# Fitting a minibinder to a polyketide cyclase family protein

How does a small protein hold on to a surface where oily side chains lie among charged ones? Covering leucine and methionine frees them from water, but covering arginine or lysine costs energy unless a polar partner is supplied. Our target, a polyketide cyclase / dehydrase and lipid transport protein from Geodermatophilaceae, presents this mixture across helices, strands and loops.

Target sequence: MDGSAVFPLRPEETWDLLFGDRLRHVVQFSPTVAAVENYEMRPDGTPRYTMVNKLGPFRKRSISDYFIYERPARSANRVLGLPLRGALYMTFEPVSGGTRVSAHWQVHSRHRLASMLGLVMHPLLTWYLQRELDAWARGAGRGDERRP

Starting minibinder, 83 residues: SEEEIEYYKIFGSVFLKVYQLDDDSEETEKIKDKLYDFLKETADNSPKMKELFDKLKNSDYDFNFDEDYEETAKKYFGEDFEN

The two are predicted to dock like this:
């Protein structure tokens, strides 16, 4: 699953906006991220934290466990917990007008039901990924606007 | 296409049920097995549903069990990541 958005900032500024302040910008502008908990910057320079997502009345926790964290160009994190394990891969590429942030979501499953659900839900999950990126980029253009 | 739409709605309901589960418990694995069997049995209601179920069951995607994060990183970041 792939998505991208152009941020009106240079790559280092875009990186610091998205990853800085314990993901404050993401929590503020994401339609589905409610909170980030237990944030830790490890001695090897990779962060690890719990992301709390909302889906209607449901709140679910997953762990973002980074194994690539190369400011300002690229990151990769494992997504642990709940039925859709996987990894998120991001690049920050300078372009005319700012930075293109590109994201790839790889889904892993050992259970045939989860794999089948992931395949069926692929268009919706791709739309969701793009919606998240667009929300983060709009927040960068509009300053510190908070969503409820 | 109405039968396909109805089957996709059933997948949506199963998806929401799975989101309520923990992924590490033996009880969770049994519930996933029961939901899989439900989708399989439901497909017997229509040739179109059966065709779709069989296509999904036999799909050869990376979603199934490949957890090689380093190989995936090489693919999406290019070979410079290895260095």

All structures and binding outcomes here are computed predictions, and none comes from an assay. Replacements are always in the binder, and each design is compared with its parent, the best design so far.

## L21Q

Loop residue L21 only grazes target K60 and P83. Does glutamine there matter?

The predicted effect is large and negative, and no reliable complex emerges. Such slight contacts do not explain the loss.

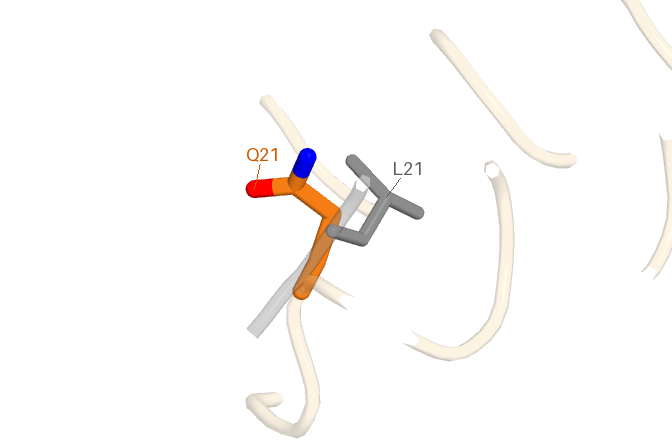
L21Q, with the old side chain gray and the new orange; target residues, blue when present, are too distant to draw. These views use one predicted model apiece and draw its polar contacts as dashes; the text goes by what most predictions agree on, which may be fewer bonds.

## Y19D and L56W

Y19 touches target L55 and makes a backbone hydrogen bond to K60, while binder L56 meets target M116, L119 and V120. What do aspartate and tryptophan bring?

This is a far poorer predicted binder, with no dependable placement. Either replacement could be responsible.

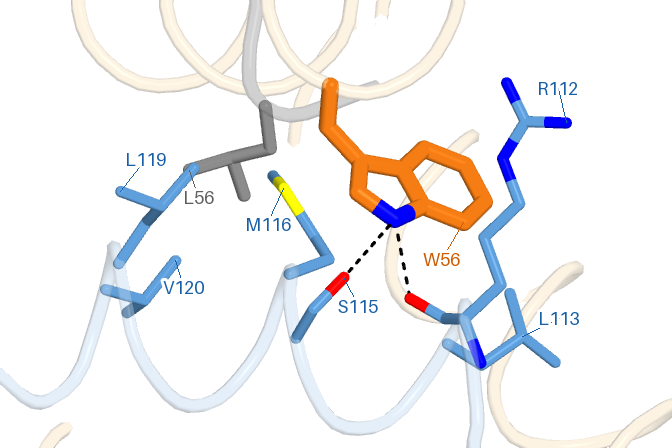
L56W with target R112, L113, S115, M116, L119 and V120.

## K32M and L56W

K32 lies against target H111 and L113. What if methionine there accompanies the same tryptophan?

The modelled interaction gets stronger, and this design becomes the parent. M32 adds target P83, as does binder T28, while W56 keeps the leucine's partners. An uncharged chain plausibly suits the space between proline and leucine, though neither replacement is tested alone.

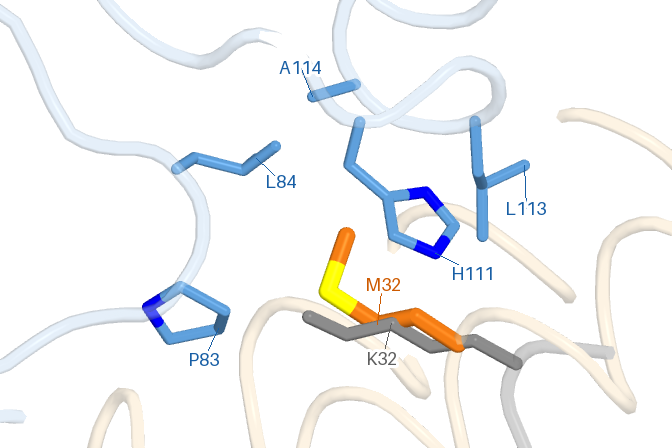
K32M with target P83, L84, H111, L113 and A114.

## M32Y

M32 now spans target P83, H111 and L113. Can tyrosine do the same job?

The modelled interaction gets much weaker. Y32 keeps target H111 and L113 but loses P83, as do binder L21 and T28. A rigid ring may fit poorly where methionine can bend.

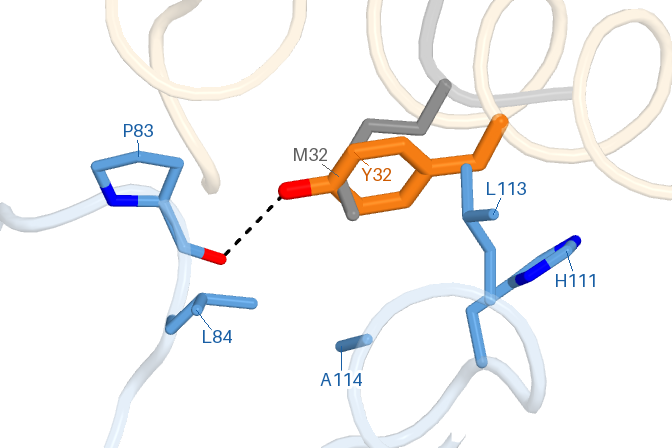
M32Y beside target P83, H111 and L113.

## Y19D and F65L

Y19 rests on target L55 and K60, and binder F65 on target V107, S109 and S115. What happens without these two rings?

The predicted effect is negative. D19 forms a salt bridge with target K60, but binder D22 loses its own, and L65 shifts to target S109 and R110. The new ion pair may merely displace an existing one.

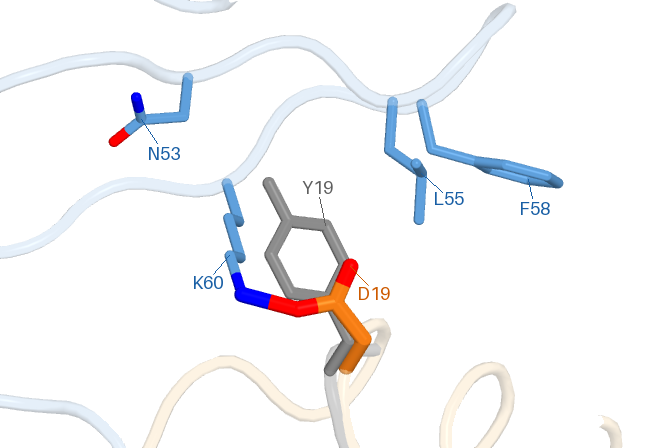
Y19D with target N53, L55, F58 and K60.

## Y8F, L21M, M32L and F63M

In order, the old residues contact target V120; K60 and P83; P83, H111 and L113; and S115, G118 and L119. Are hydrophobic side chains interchangeable here?

The design is a much poorer predicted binder. F8 and M21 keep their partners, but L32 loses target P83 and M63 only skims the surface. These losses may contribute, though the replacements cannot be separated.

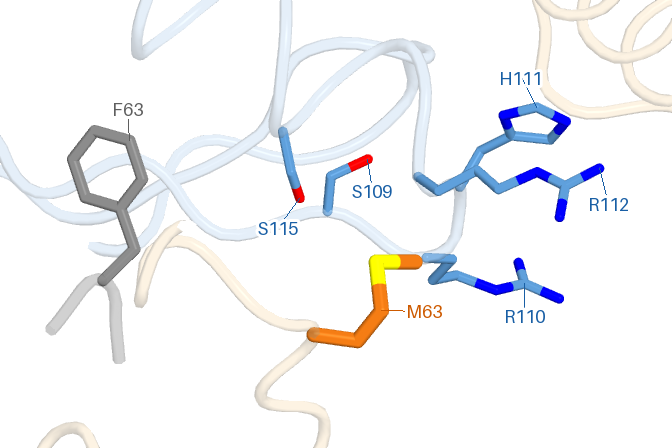
F63M near target S109 through R112 and S115, with the old binder laid onto the new pose.

## D22M, D33L, W56F and F63M

D22 pairs with target K60, and D33 hydrogen-bonds to target H111. Binder W56 and F63 lie on the target helix bearing L119. How does a less charged binder with these smaller hydrophobic groups fare?

The predicted effect is strongly negative, leaving the binding arrangement uncertain. Removing two polar links is one possible cause.

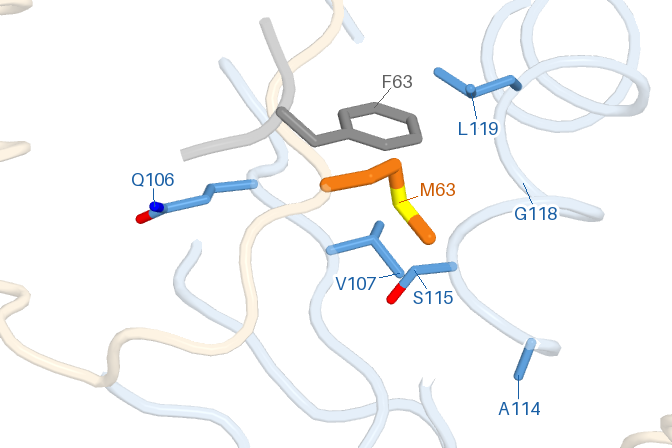
F63M with target Q106, V107, A114, S115, G118 and L119.

## D22N, L35I, D66Y and E79L

D22 bridges to target K60, L35 touches target L113, D66 has a backbone hydrogen bond to target H108, and E79 lacks a regular partner. What follows from replacing all four?

The modelled interaction weakens. I35 and Y66 preserve their contacts and L79 stays free, but N22 cannot make the salt bridge, which may account for the decline.

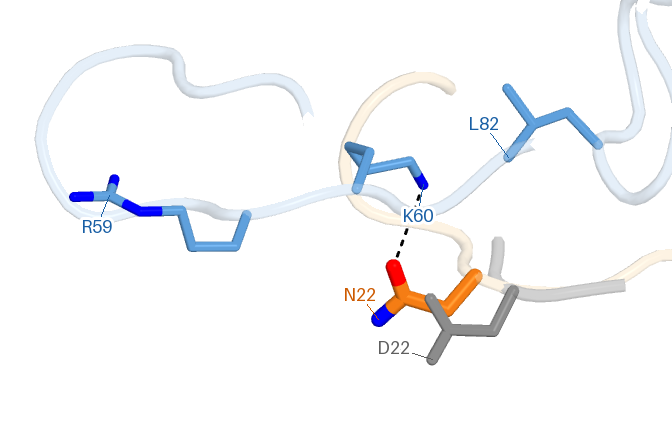
D22N with target R59, K60 and L82.

## M32A, L39Y, F63K and E70Y

M32 reaches target P83, L39 brushes target L113, F63 covers target S115, G118 and L119, and binder E70 meets target F67 and R78. Does redistributing bulk and charge help?

It yields a far poorer predicted binder that cannot be placed with confidence. Alanine probably lacks methionine's reach, but any of the four could contribute.

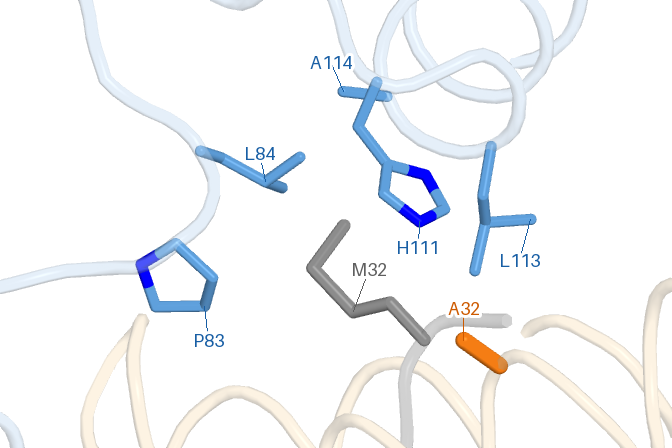
M32A near target P83, H111 and L113, with the variant laid onto the parent's pose.

## D23Y

D23 sits at the fringe of target G81, L82 and P83. What does a larger, aromatic side chain do?

Its predicted effect is negative. Y23 settles against target L82, P83 and R85, but binder L21 and T28 lose target P83, and the bridge from D22 to target K60 breaks. The new contacts seem to cost more than they return.

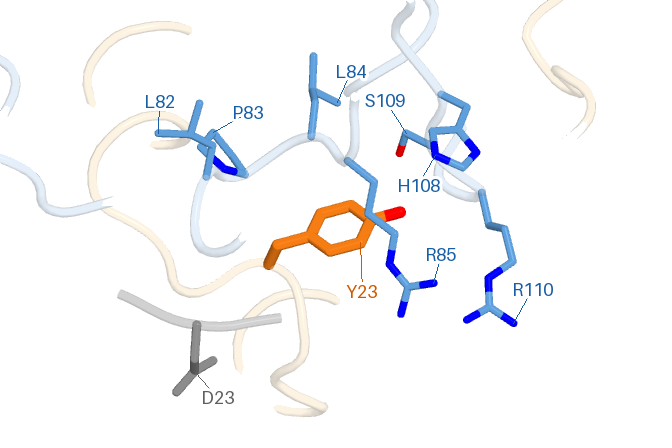
D23Y near target L82, P83 and R85, with the old binder laid onto the new pose.

## Y7L, D62L, F65L and E70F

Y7 and D62 have no lasting target contact. F65 touches target V107, S109 and S115, while binder E70 touches target F67 and pairs with R78. What do three leucines and a phenylalanine change?

This is a better predicted binder, and all four replacements carry forward. L62 now covers target S115, M116 and L119, as binder F63 withdraws. L65 meets target R110, and F70 meets target F67 and I68. Leucine against the oily helix is a plausible, unproven source of the gain.

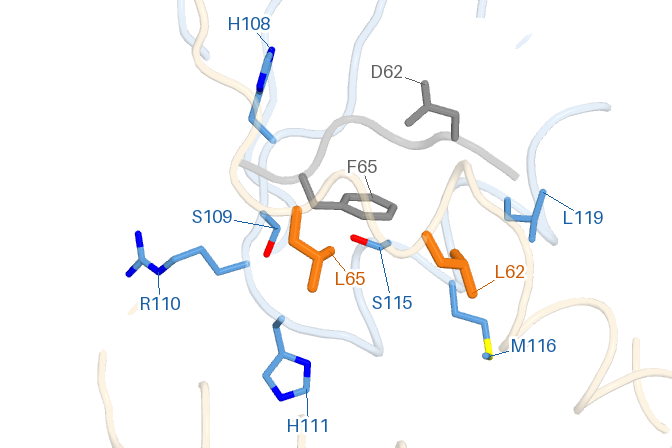
F65L and D62L near target R110, S115, M116 and L119.

## L7F, Q20F, M32P and W56F

L7 has no steady partner, Q20 contacts target F58 and K60, M32 nestles among target P83, H111, L113 and A114, and W56 covers target L119 and V120. How do three phenylalanines and a proline compare?

The modelled interaction becomes far weaker, with no trustworthy pose. Proline lacks a backbone amide hydrogen and may disrupt the binder's second helix, although it is not the only suspect.

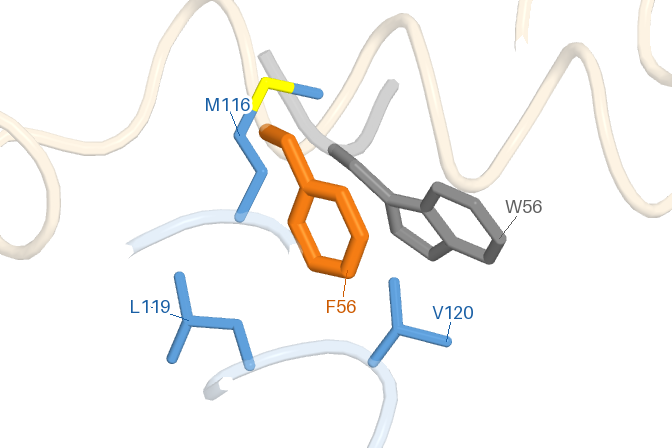
W56F with target M116, L119 and V120.

## Y8L, F15I, Y36V and T72L

The old residues touch, respectively, target V120; L84, L117, M121 and L125; R112, L113 and M116; and Y89, Q106 and H108. Will branched aliphatic chains serve?

The predicted effect is sharply negative, and the complex is unresolved. Smaller chains may fail to fill the space of three aromatic rings.

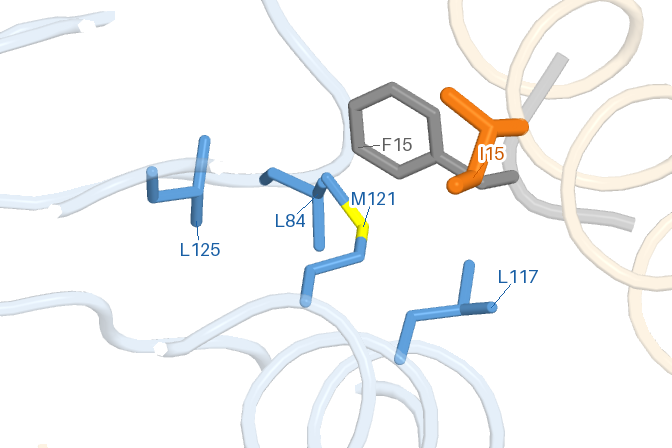
F15I with target L84, L117, M121 and L125.

## E29D, Y36Q, Y61H and E67T

E29 grazes target H111, Y36 lies on target R112, L113 and M116, Y61 meets target G118 and L119, and E67 has a backbone hydrogen bond to target H108. What about smaller polar residues?

They give a much poorer predicted binder with no settled position. Lost tyrosine packing on the target helix is a reasonable guess at the cause.

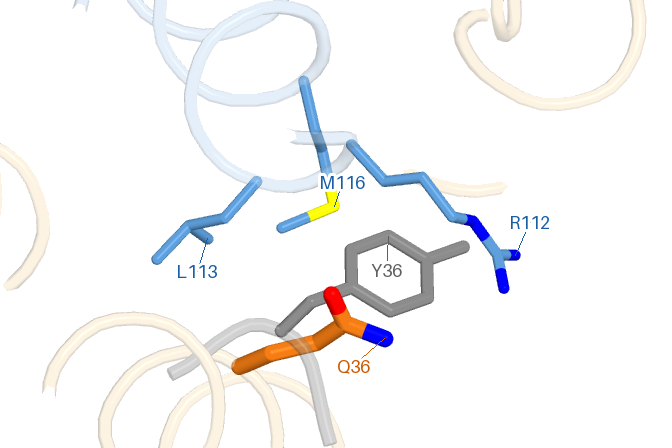
Y36Q with target R112, L113 and M116.

## Y19D

In this parent, Y19 lies across target L55, F58 and K60. What does aspartate do on its own?

The modelled interaction gets weaker. D19 gains a salt bridge and a backbone hydrogen bond to target K60 but gives up the packing, and binder Q20 loses target F58 and K60. The ring's coverage appears to be worth more than the charge pair.

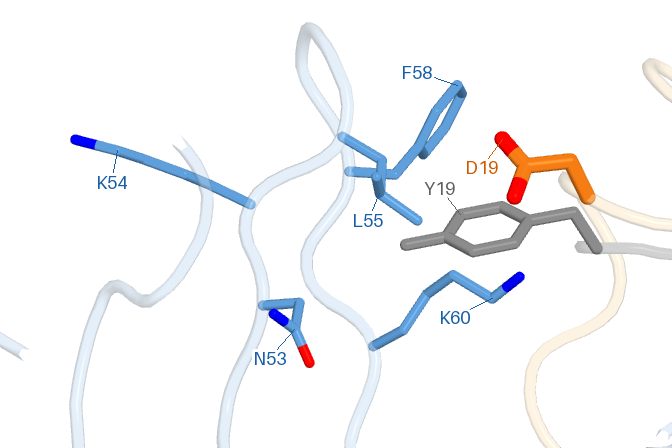
Y19D with target N53, K54, L55, F58 and K60.

## F63R

F63 no longer has a consistent target contact. Can arginine there make a difference?

The predicted effect is positive, and R63 joins the parent. It has no steady partner either, but binder K57 gains target M116, and E67 gains a salt bridge to target R110. The benefit is presumably indirect, perhaps because arginine tolerates water better.

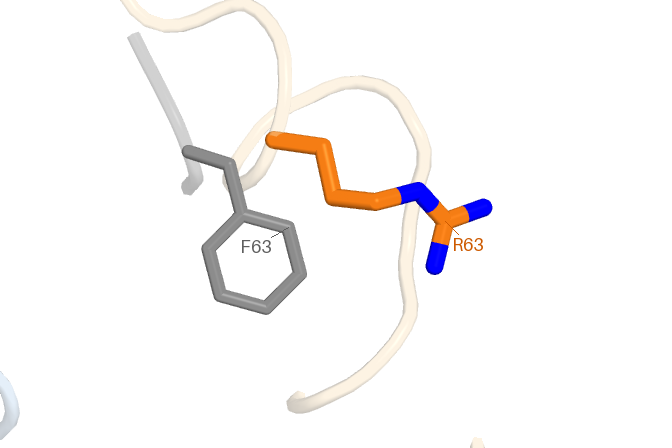
F63R, with no target residue near enough to draw.

## Y8E, D24E, L65F and D80E

Y8 rests on target V120. The others make only glancing contact: D24 around target L82, L65 around target S109, and D80 with target R74. What comes of three glutamates and a restored phenylalanine?

The modelled interaction weakens greatly. E24 pairs with target R85 and F65 meets target S109, R110 and S115, but E8 and E80 lack partners. Binder F15, Y36 and W56 also lose some hydrophobic contacts, suggesting that charge at position 8 may unsettle this patch.

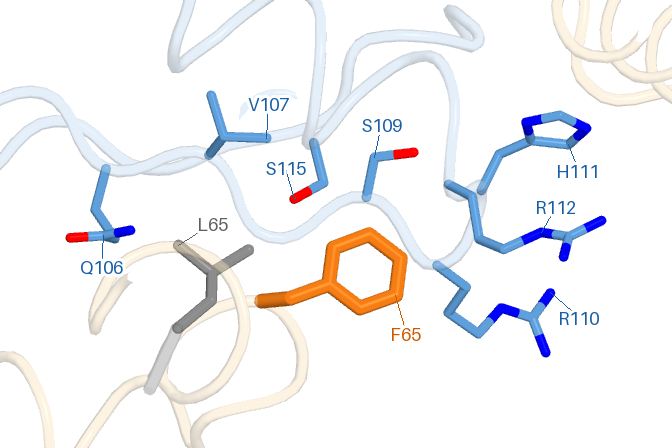
L65F near target S109, R110 and S115.

## M32V and E67F

M32 touches target P83, H111, L113 and A114, while E67 bonds to target H108 and R110. How do valine and phenylalanine fare?

The result is a far poorer predicted binder. V32 loses target P83 and A114. Binder F67 lies against target Q106 and H108, without glutamate's polar links. Both shorter reach and lost charge may matter.

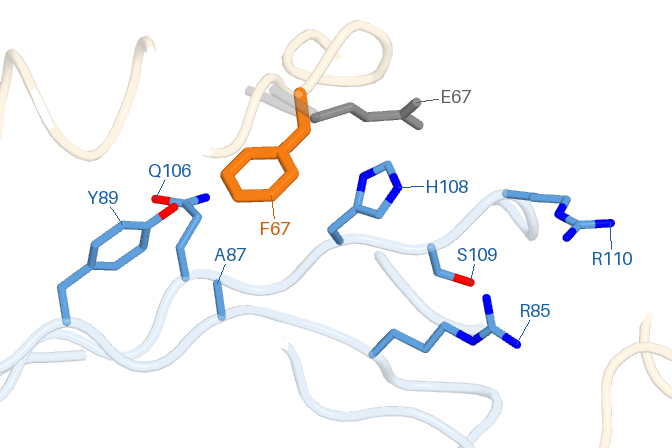
E67F near target R85, Q106, H108 and R110.

## What the predictions favor

The best design is the one made by F63R, which also carries Y7L, K32M, L56W, D62L, F65L and E70F. It is a far better predicted binder than the start, with a confidently modelled interface.

Final sequence: SEEEIELYKIFGSVFLKVYQLDDDSEETEKIMDKLYDFLKETADNSPKMKELFDKWKNSDYLRNLDEDYFETAKKYFGEDFEN

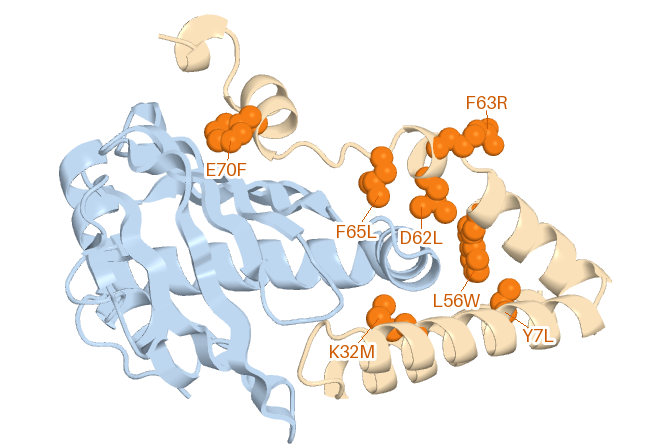
The final complex, with the target pale blue, the binder pale orange and side chains that differ from the start as orange spheres.

So what does this target want? The predictions favor broad hydrophobic coverage of its helical stretch from L113 to L125, supplied by binder aromatics Y8, F11, F15, Y36 and W56 together with L62. At binder position 32 they favor flexible methionine, which reaches target P83 where tyrosine, leucine and valine do not. Binder Y19 is preferred to aspartate against target L55 and F58. Binder Y69 and F77 cover the target's strands, though neither is varied.

Around these patches, the models place acids opposite basic or polar groups: binder D22, D33 and E67 meet target K60, H111 and R110, respectively. Arginine is favored over phenylalanine at position 63 once that side chain is out of contact.

The predictions disfavor glutamine at binder position 21 and tyrosine at 23. Less certainly, because the replacements come in groups, they also disfavor shrinking or charging the central aromatics, removing paired acids and putting proline in a helix. Any new contact has to be weighed against those it displaces.